Nanobody design against an Enterobacter soli DUF7681 family protein

Target, the DUF7681 family protein (possibly one domain of it): MDRLKPNKKYNDEKHNLTARQKNSIARLREISRQFLGQLDKLGSDDADQFWLEIARTDIQTACNAACRAVENSDKTDE

Starting nanobody, numbered sequentially along the chain: QVQLVESGGGLVRTGGSLRLSCAASGSTSGIIFFKWYRQAPGLQREWIATIHIDKPNVYASSVEGRFTGSRENEETVYLYLNNLEPEDTAVYYCEVADKKERALYWGQGTQVTVSS

All structures and effects of mutations described here are computed predictions, not measurements.

Candidate 1. Lys35Arg/Asp98Asn alters CDR1 Lys35, which forms a salt bridge with target Glu53 and a hydrogen bond with target Thr57, and CDR3 Asp98, which grazes target Phe50. With these mutations, the binder is predicted to hold the target less firmly than the starting design, which remains the current lead. No reliable pose emerges. Arginine keeps the charge, but its broader tip may not fit where lysine does; neither mutation is tested alone here.

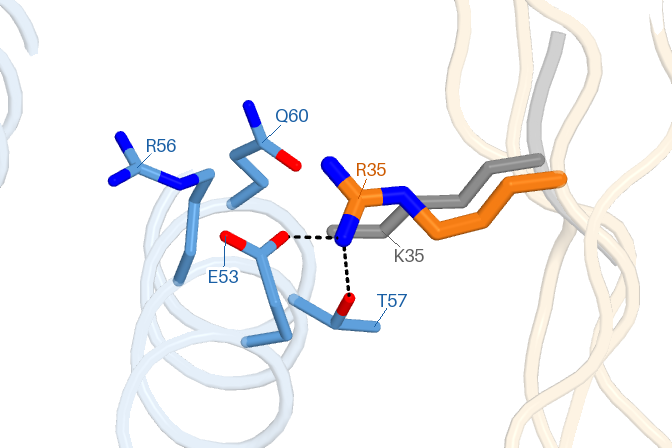
Lys35Arg near target Glu53, Arg56, Thr57 and Gln60, with the old side chain in gray, the new one in orange and target residues in blue. These views use one predicted model apiece and draw its polar contacts as dashes; a bond that most other predictions lack is treated as absent in the text.

Candidate 2. Lys99Arg/Leu104Phe changes CDR3, where Lys99 brushes target Phe50 and Leu104 rests against target Phe50 and Glu53. Against the current lead, the pair is predicted to make a poorer binder and is dropped. The complex is too uncertain to show new contacts. A rigid ring may sit badly in leucine's place, though the effects cannot be separated.

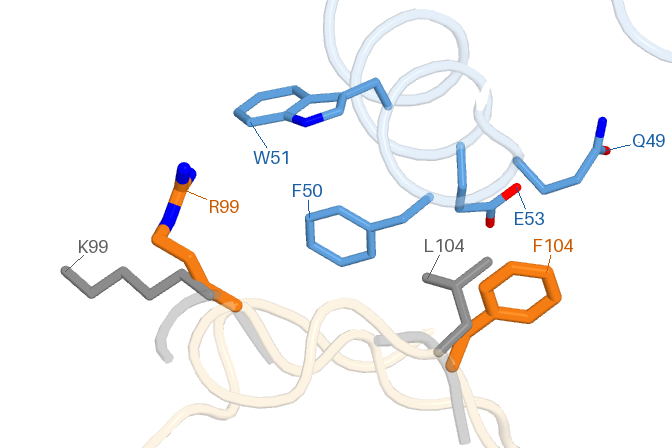
Leu104Phe and Lys99Arg with target Gln49, Phe50, Trp51 and Glu53.

Candidate 3. Ala97Leu/Lys99Arg/Leu104Phe repeats that pair and also enlarges CDR3 Ala97, which only skims target Phe50. The combination is expected to lower affinity, so the current lead stands. The binder again has no dependable placement, and the extra hydrophobic bulk at 97 does not rescue the pair.

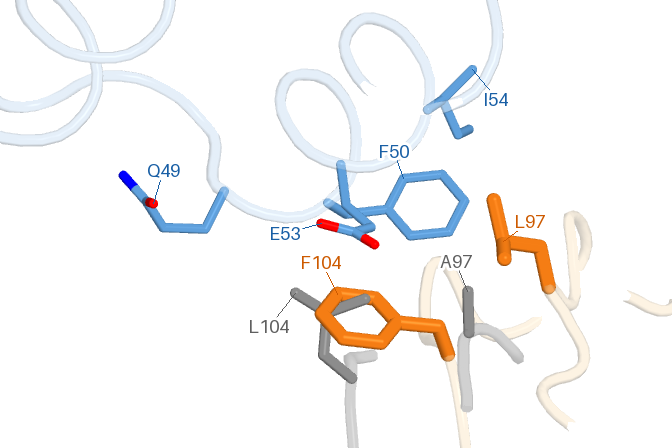
Leu104Phe and Ala97Leu with target Gln49, Phe50, Glu53 and Ile54.

Candidate 4. Arg102Ser/Leu104Pro replaces CDR3 Arg102, which lies against target Phe50 and Trp51, along with Leu104, which covers target Phe50 and Glu53. Swapping these in gives a much weaker predicted binder, and neither is kept. The pose is unresolved. Shortening both side chains probably uncovers the target's aromatic patch, and proline may also distort the loop.

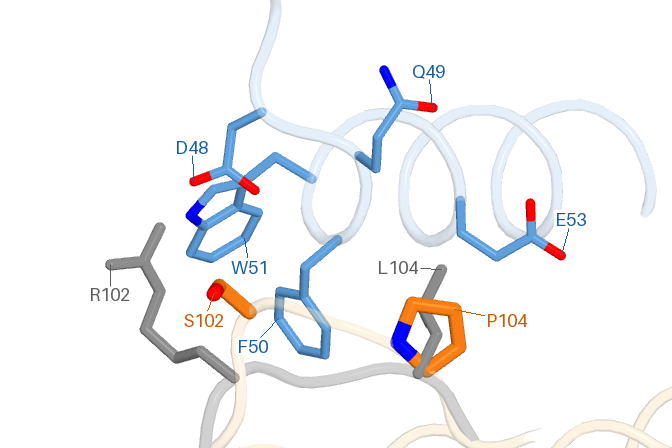
Leu104Pro and Arg102Ser, laid onto the earlier design's pose, with target Asp48, Gln49, Phe50, Trp51 and Glu53.

Candidate 5. His52Phe replaces a CDR2 histidine that hydrogen-bonds to target Thr61. With this mutation, the binder is modelled as holding the target more firmly, and it becomes the current lead. The pose shifts, and Phe52 gives up the hydrogen bond and leans on target Thr57. Threonine offers a methyl group as well as a hydroxyl, so nonpolar contact may be worth more here than a hydrogen bond competing with water.

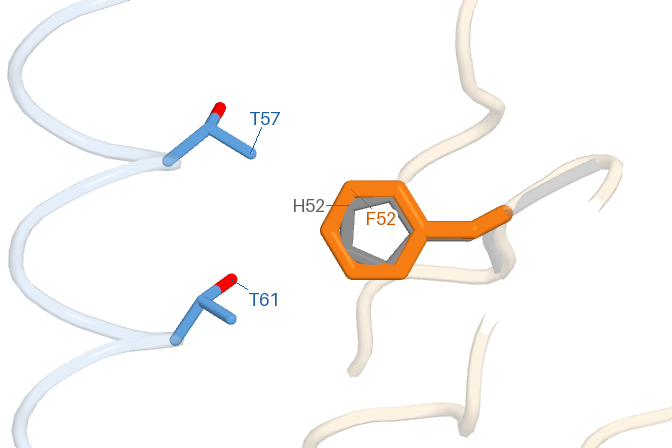
His52Phe with target Thr57 and Thr61, the old binder laid onto the new pose.

Candidate 6. Asn57Thr/Glu95Leu/Asp98Asn changes CDR2 Asn57, which has no stable target contact, CDR3 Glu95, which presses against the similarly charged target Glu53, and Asp98, at the edge of target Phe50. Against the current lead, the result is a better predicted binder, and all three mutations carry forward. Leu95 still touches target Glu53, while binder positions 57 and 98 stay peripheral. The pose moves: binder Glu46 and Ser61 reach target Leu4 and Pro6, and binder Lys35 loses its packing against target Glu53. Relief of charge repulsion is a plausible reason, but this candidate does not isolate it.

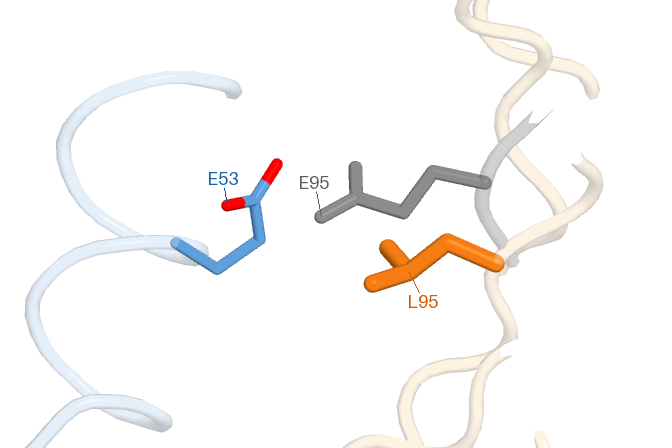
Glu95Leu beside target Glu53.

Candidate 7. Leu104Gln puts a polar side chain in place of the CDR3 leucine, which now spans target Gln49, Phe50 and Glu53. The mutation is expected to lower affinity and is discarded. Gln104 reaches only target Gln49. An amide is probably a poor substitute for branched hydrocarbon against the Phe50 ring.

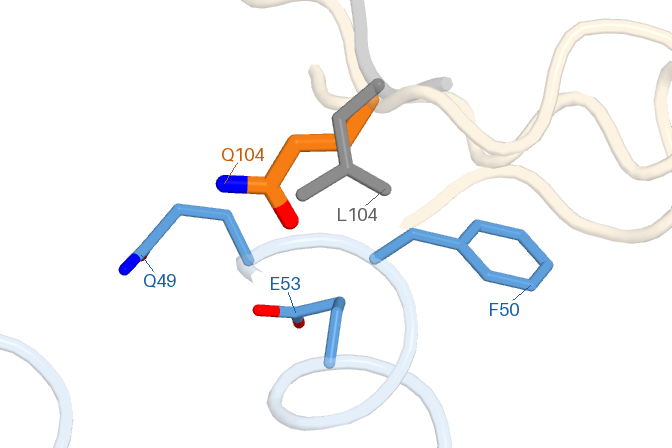
Leu104Gln with target Gln49, Phe50 and Glu53.

Candidate 8. Leu95Tyr/Ala103Leu enlarges CDR3 Leu95, which contacts target Glu53, and Ala103, which hardly reaches target Phe50. Swapping in the pair leaves a weaker predicted binder, so the current lead is unchanged. Tyr95 packs against and hydrogen-bonds to target Glu53, and Leu103 stays marginal. However, binder Tyr37 loses its own hydrogen bond to that glutamate, and binder Phe33 and Ser61 part from target Ile54 and Pro6, respectively. The new tyrosine may crowd out existing contacts, though Leu103 could contribute.

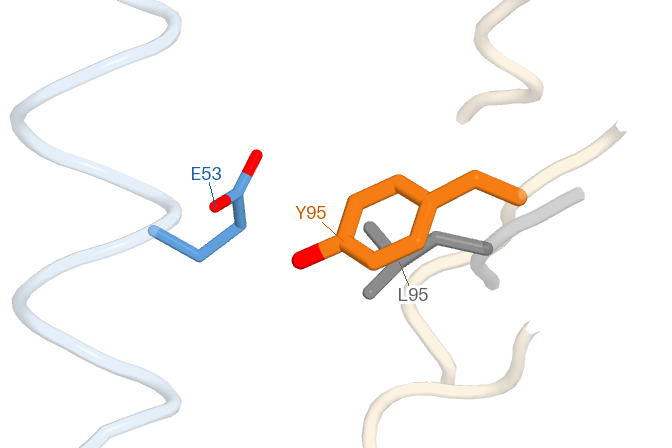
Leu95Tyr beside target Glu53.

Candidate 9. Thr50Ser/Lys99Arg trims CDR2 Thr50, which lightly touches target Thr57 and Gln60, and exchanges Lys99, on the fringe of target Phe50. With both, the binder is predicted to grip the target more firmly and takes over as the current lead. The new residues remain just as marginal. Elsewhere, binder framework Glu64 settles against target Tyr10, and binder Lys35 stops packing against target Thr57. The mutated residues' own contacts do not explain the gain, and neither can be credited alone.

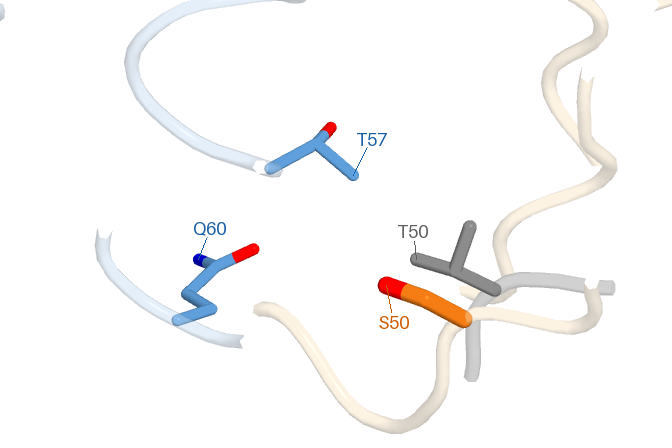
Thr50Ser with target Thr57 and Gln60.

Candidate 10. Phe52His/Val58Thr/Leu95Glu makes three positions more polar: Phe52 on target Thr57, CDR2 Val58 on target Thr61 and Asn64, and Leu95 on target Glu53. Against the current lead, this is predicted to be a far poorer binder and is set aside. In a shifted pose, His52 touches target Thr57 and regains the hydrogen bond to target Thr61, Thr58 keeps valine's partners, and Glu95 again sits by target Glu53. Binder Lys55 and Glu64 form salt bridges with target Asp58 and Lys14, but hydrogen bonds from binder Lys35 to target Gln60 and from binder Glu64 to target Asn7 disappear. The restored repulsion may outweigh the new polar contacts.

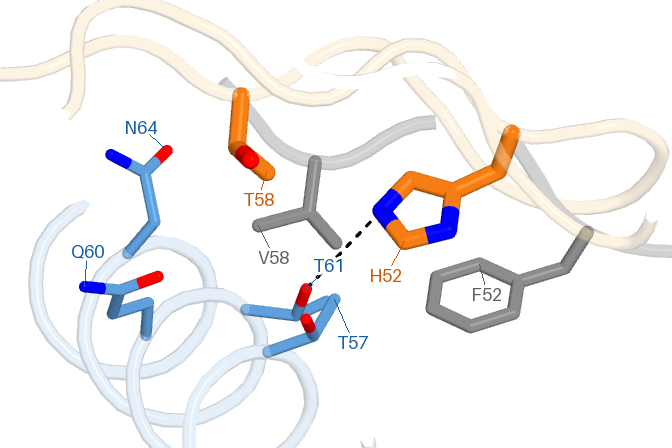
Val58Thr and Phe52His with target Thr57, Gln60, Thr61 and Asn64.

Candidate 11. Leu95Glu alone changes the leucine that rests on target Glu53. It is expected to lower affinity sharply and is not retained. Glu95 keeps the contact but brings negative charges together. Binder Lys35 packs against target Glu53 and Thr57 again while losing its hydrogen bond to target Gln60, and binder Glu64 loses its links to target Asn7 and Tyr10. This single mutation supports the repulsion explanation for candidate 6 and could by itself account for candidate 10.

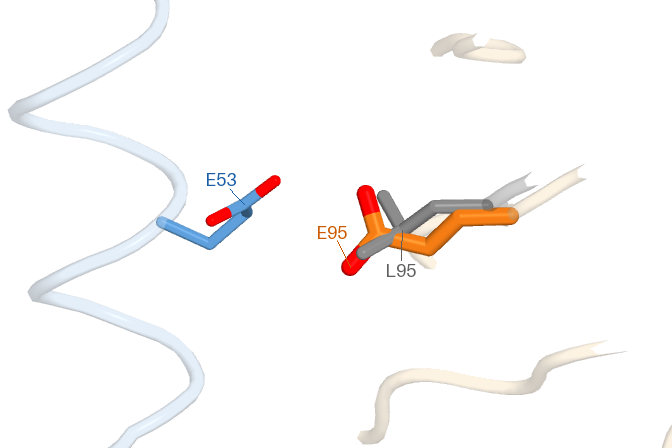
Leu95Glu beside target Glu53.

Candidate 12. Val58Leu lengthens the CDR2 side chain lying on target Thr61 and Asn64. Swapping it in yields a much weaker predicted binder, and valine stays. Leu58 adds target Gln60 to those contacts, and the pose shifts, bringing binder Lys35 against target Glu53 and binder Phe52 against target Thr61. Meanwhile, Lys35 loses its hydrogen bond to target Gln60, and binder Glu64 lets go of target Asn7 and Tyr10. The added contacts seem to come at the cost of a better overall fit.

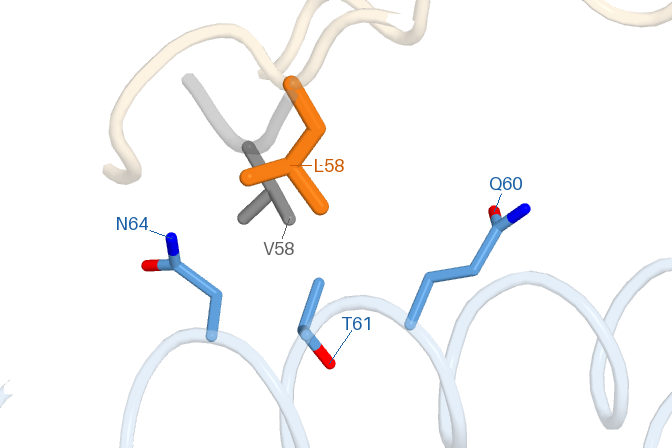
Val58Leu with target Gln60, Thr61 and Asn64.

Candidate 13. Val58Phe places a ring where the same valine meets target Thr61 and Asn64. With it, the binder is modelled as holding the target less firmly, and the current lead remains. Phe58 keeps both partners and binder Tyr59 gains a backbone hydrogen bond with target Asn64, but the one between binder Glu64 and target Asn7 is lost. Compact valine apparently fits best, although the larger phenylalanine costs less than leucine, so shape probably matters as well as size.

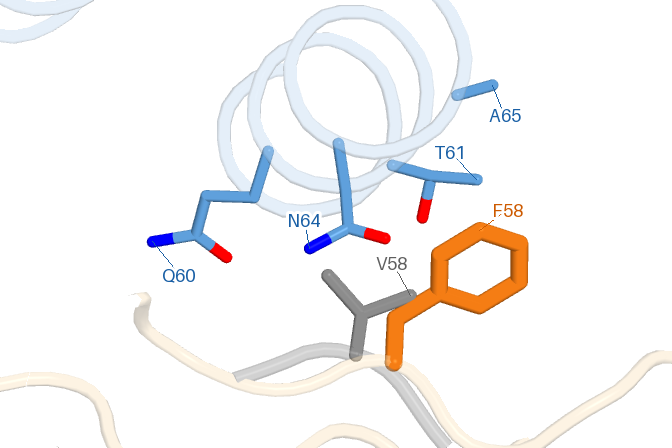
Val58Phe with target Gln60, Thr61, Asn64 and Ala65.

Candidate 14. Phe33Lys/Leu95Ser replaces CDR1 Phe33, which lies across target Glu53, Ile54 and Thr57, and Leu95, also on target Glu53. Against the current lead, the pair is predicted to leave a far poorer binder and goes no further. No trustworthy pose is found. Lysine could in principle pair with the glutamate, but losing both hydrophobic side chains likely removes too much central packing.

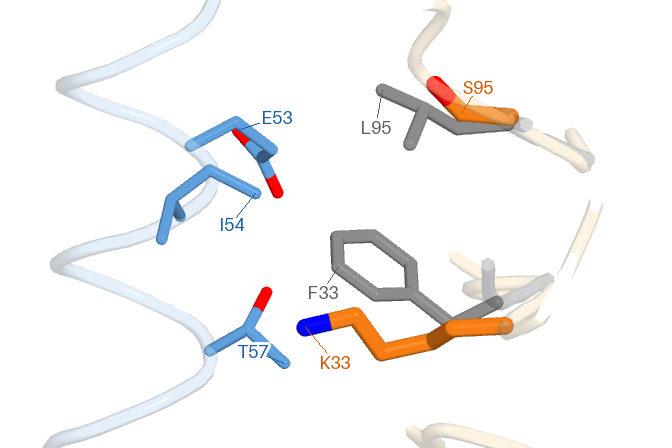
Phe33Lys and Leu95Ser, laid onto the earlier design's pose, with target Glu53, Ile54 and Thr57.

Candidate 15. Ile32Ala/Phe33Tyr shortens CDR1 Ile32, which grazes target Ile54, and adds a hydroxyl to the ring covering target Glu53, Ile54 and Thr57. These mutations are expected to reduce affinity greatly, and the current lead is kept. Ala32 has no lasting target contact. Tyr33 stays on target Ile54 and Thr57 and hydrogen-bonds to the latter, but leaves target Glu53. The hydroxyl may displace the ring, or Ile32 may be needed to support the loop.

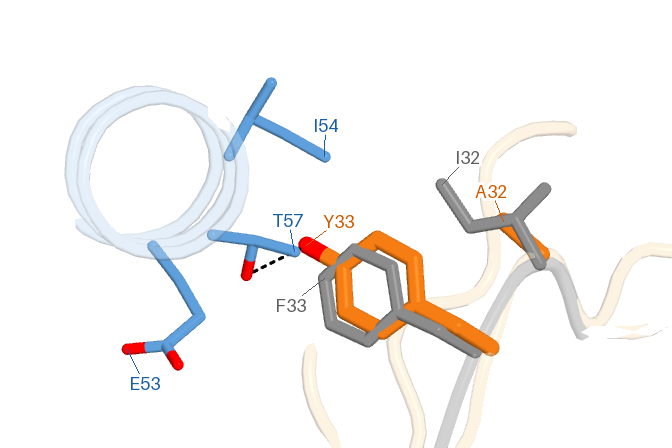
Phe33Tyr and Ile32Ala with target Glu53, Ile54 and Thr57.

Candidate 16. Phe33His alone puts a smaller, more polar ring in place of the one on target Glu53, Ile54 and Thr57. Swapping it in leaves a weaker predicted binder, so phenylalanine is retained. His33 touches only target Thr57. As with the other changes at this position, the outcome suggests that the site prefers a fully nonpolar ring.

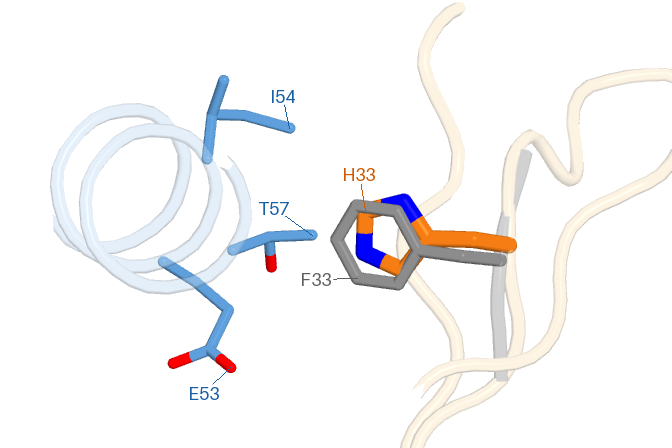
Phe33His with target Glu53, Ile54 and Thr57.

The best design overall is candidate 9, carrying Thr50Ser/His52Phe/Asn57Thr/Glu95Leu/Asp98Asn/Lys99Arg. It is predicted to bind far better than the starting design, with moderate confidence in the modelled interface.

Final sequence: QVQLVESGGGLVRTGGSLRLSCAASGSTSGIIFFKWYRQAPGLQREWIASIFIDKPTVYASSVEGRFTGSRENEETVYLYLNNLEPEDTAVYYCLVANRKERALYWGQGTQVTVSS

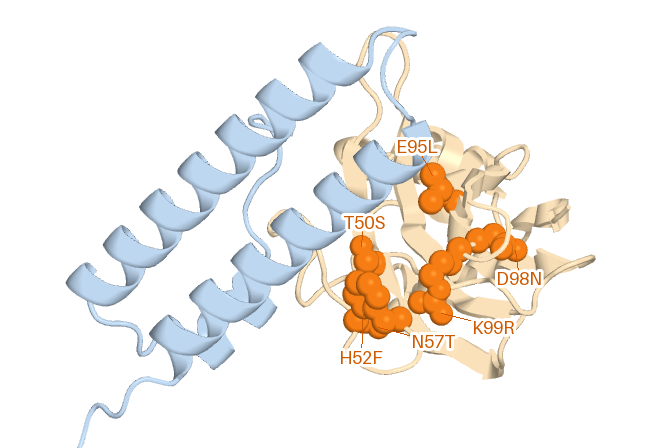
The whole final complex, with the target in pale blue, the binder in pale orange and side chains that differ from the start as orange spheres.

The predictions favor a binder that covers the target's helical surface from Gln49 to Asn64 with well-fitted hydrophobic side chains. That means phenylalanine at binder 33 across target Glu53, Ile54 and Thr57, phenylalanine at 52 on target Thr57, compact valine at 58 on target Thr61 and Asn64, and leucine at 104 against target Phe50. Target Glu53 is best met by a salt bridge from binder Lys35, a hydrogen bond from binder Tyr37 and an uncharged leucine at binder 95.

Around this core, the final model has binder Arg102 pairing with target Asp48 and lying on target Phe50, and binder Trp47 resting on target Gln60. Framework Glu64 and Arg66 reach target Asn7, and Glu64 also reaches target Tyr10. None of these binder residues is tested alone.

The predictions disfavor an acidic residue at binder 95, polar replacements at 33 or 104, and side chains larger than valine at 58. They also caution against adding a hydrogen bond or extra contact that displaces interactions already in place.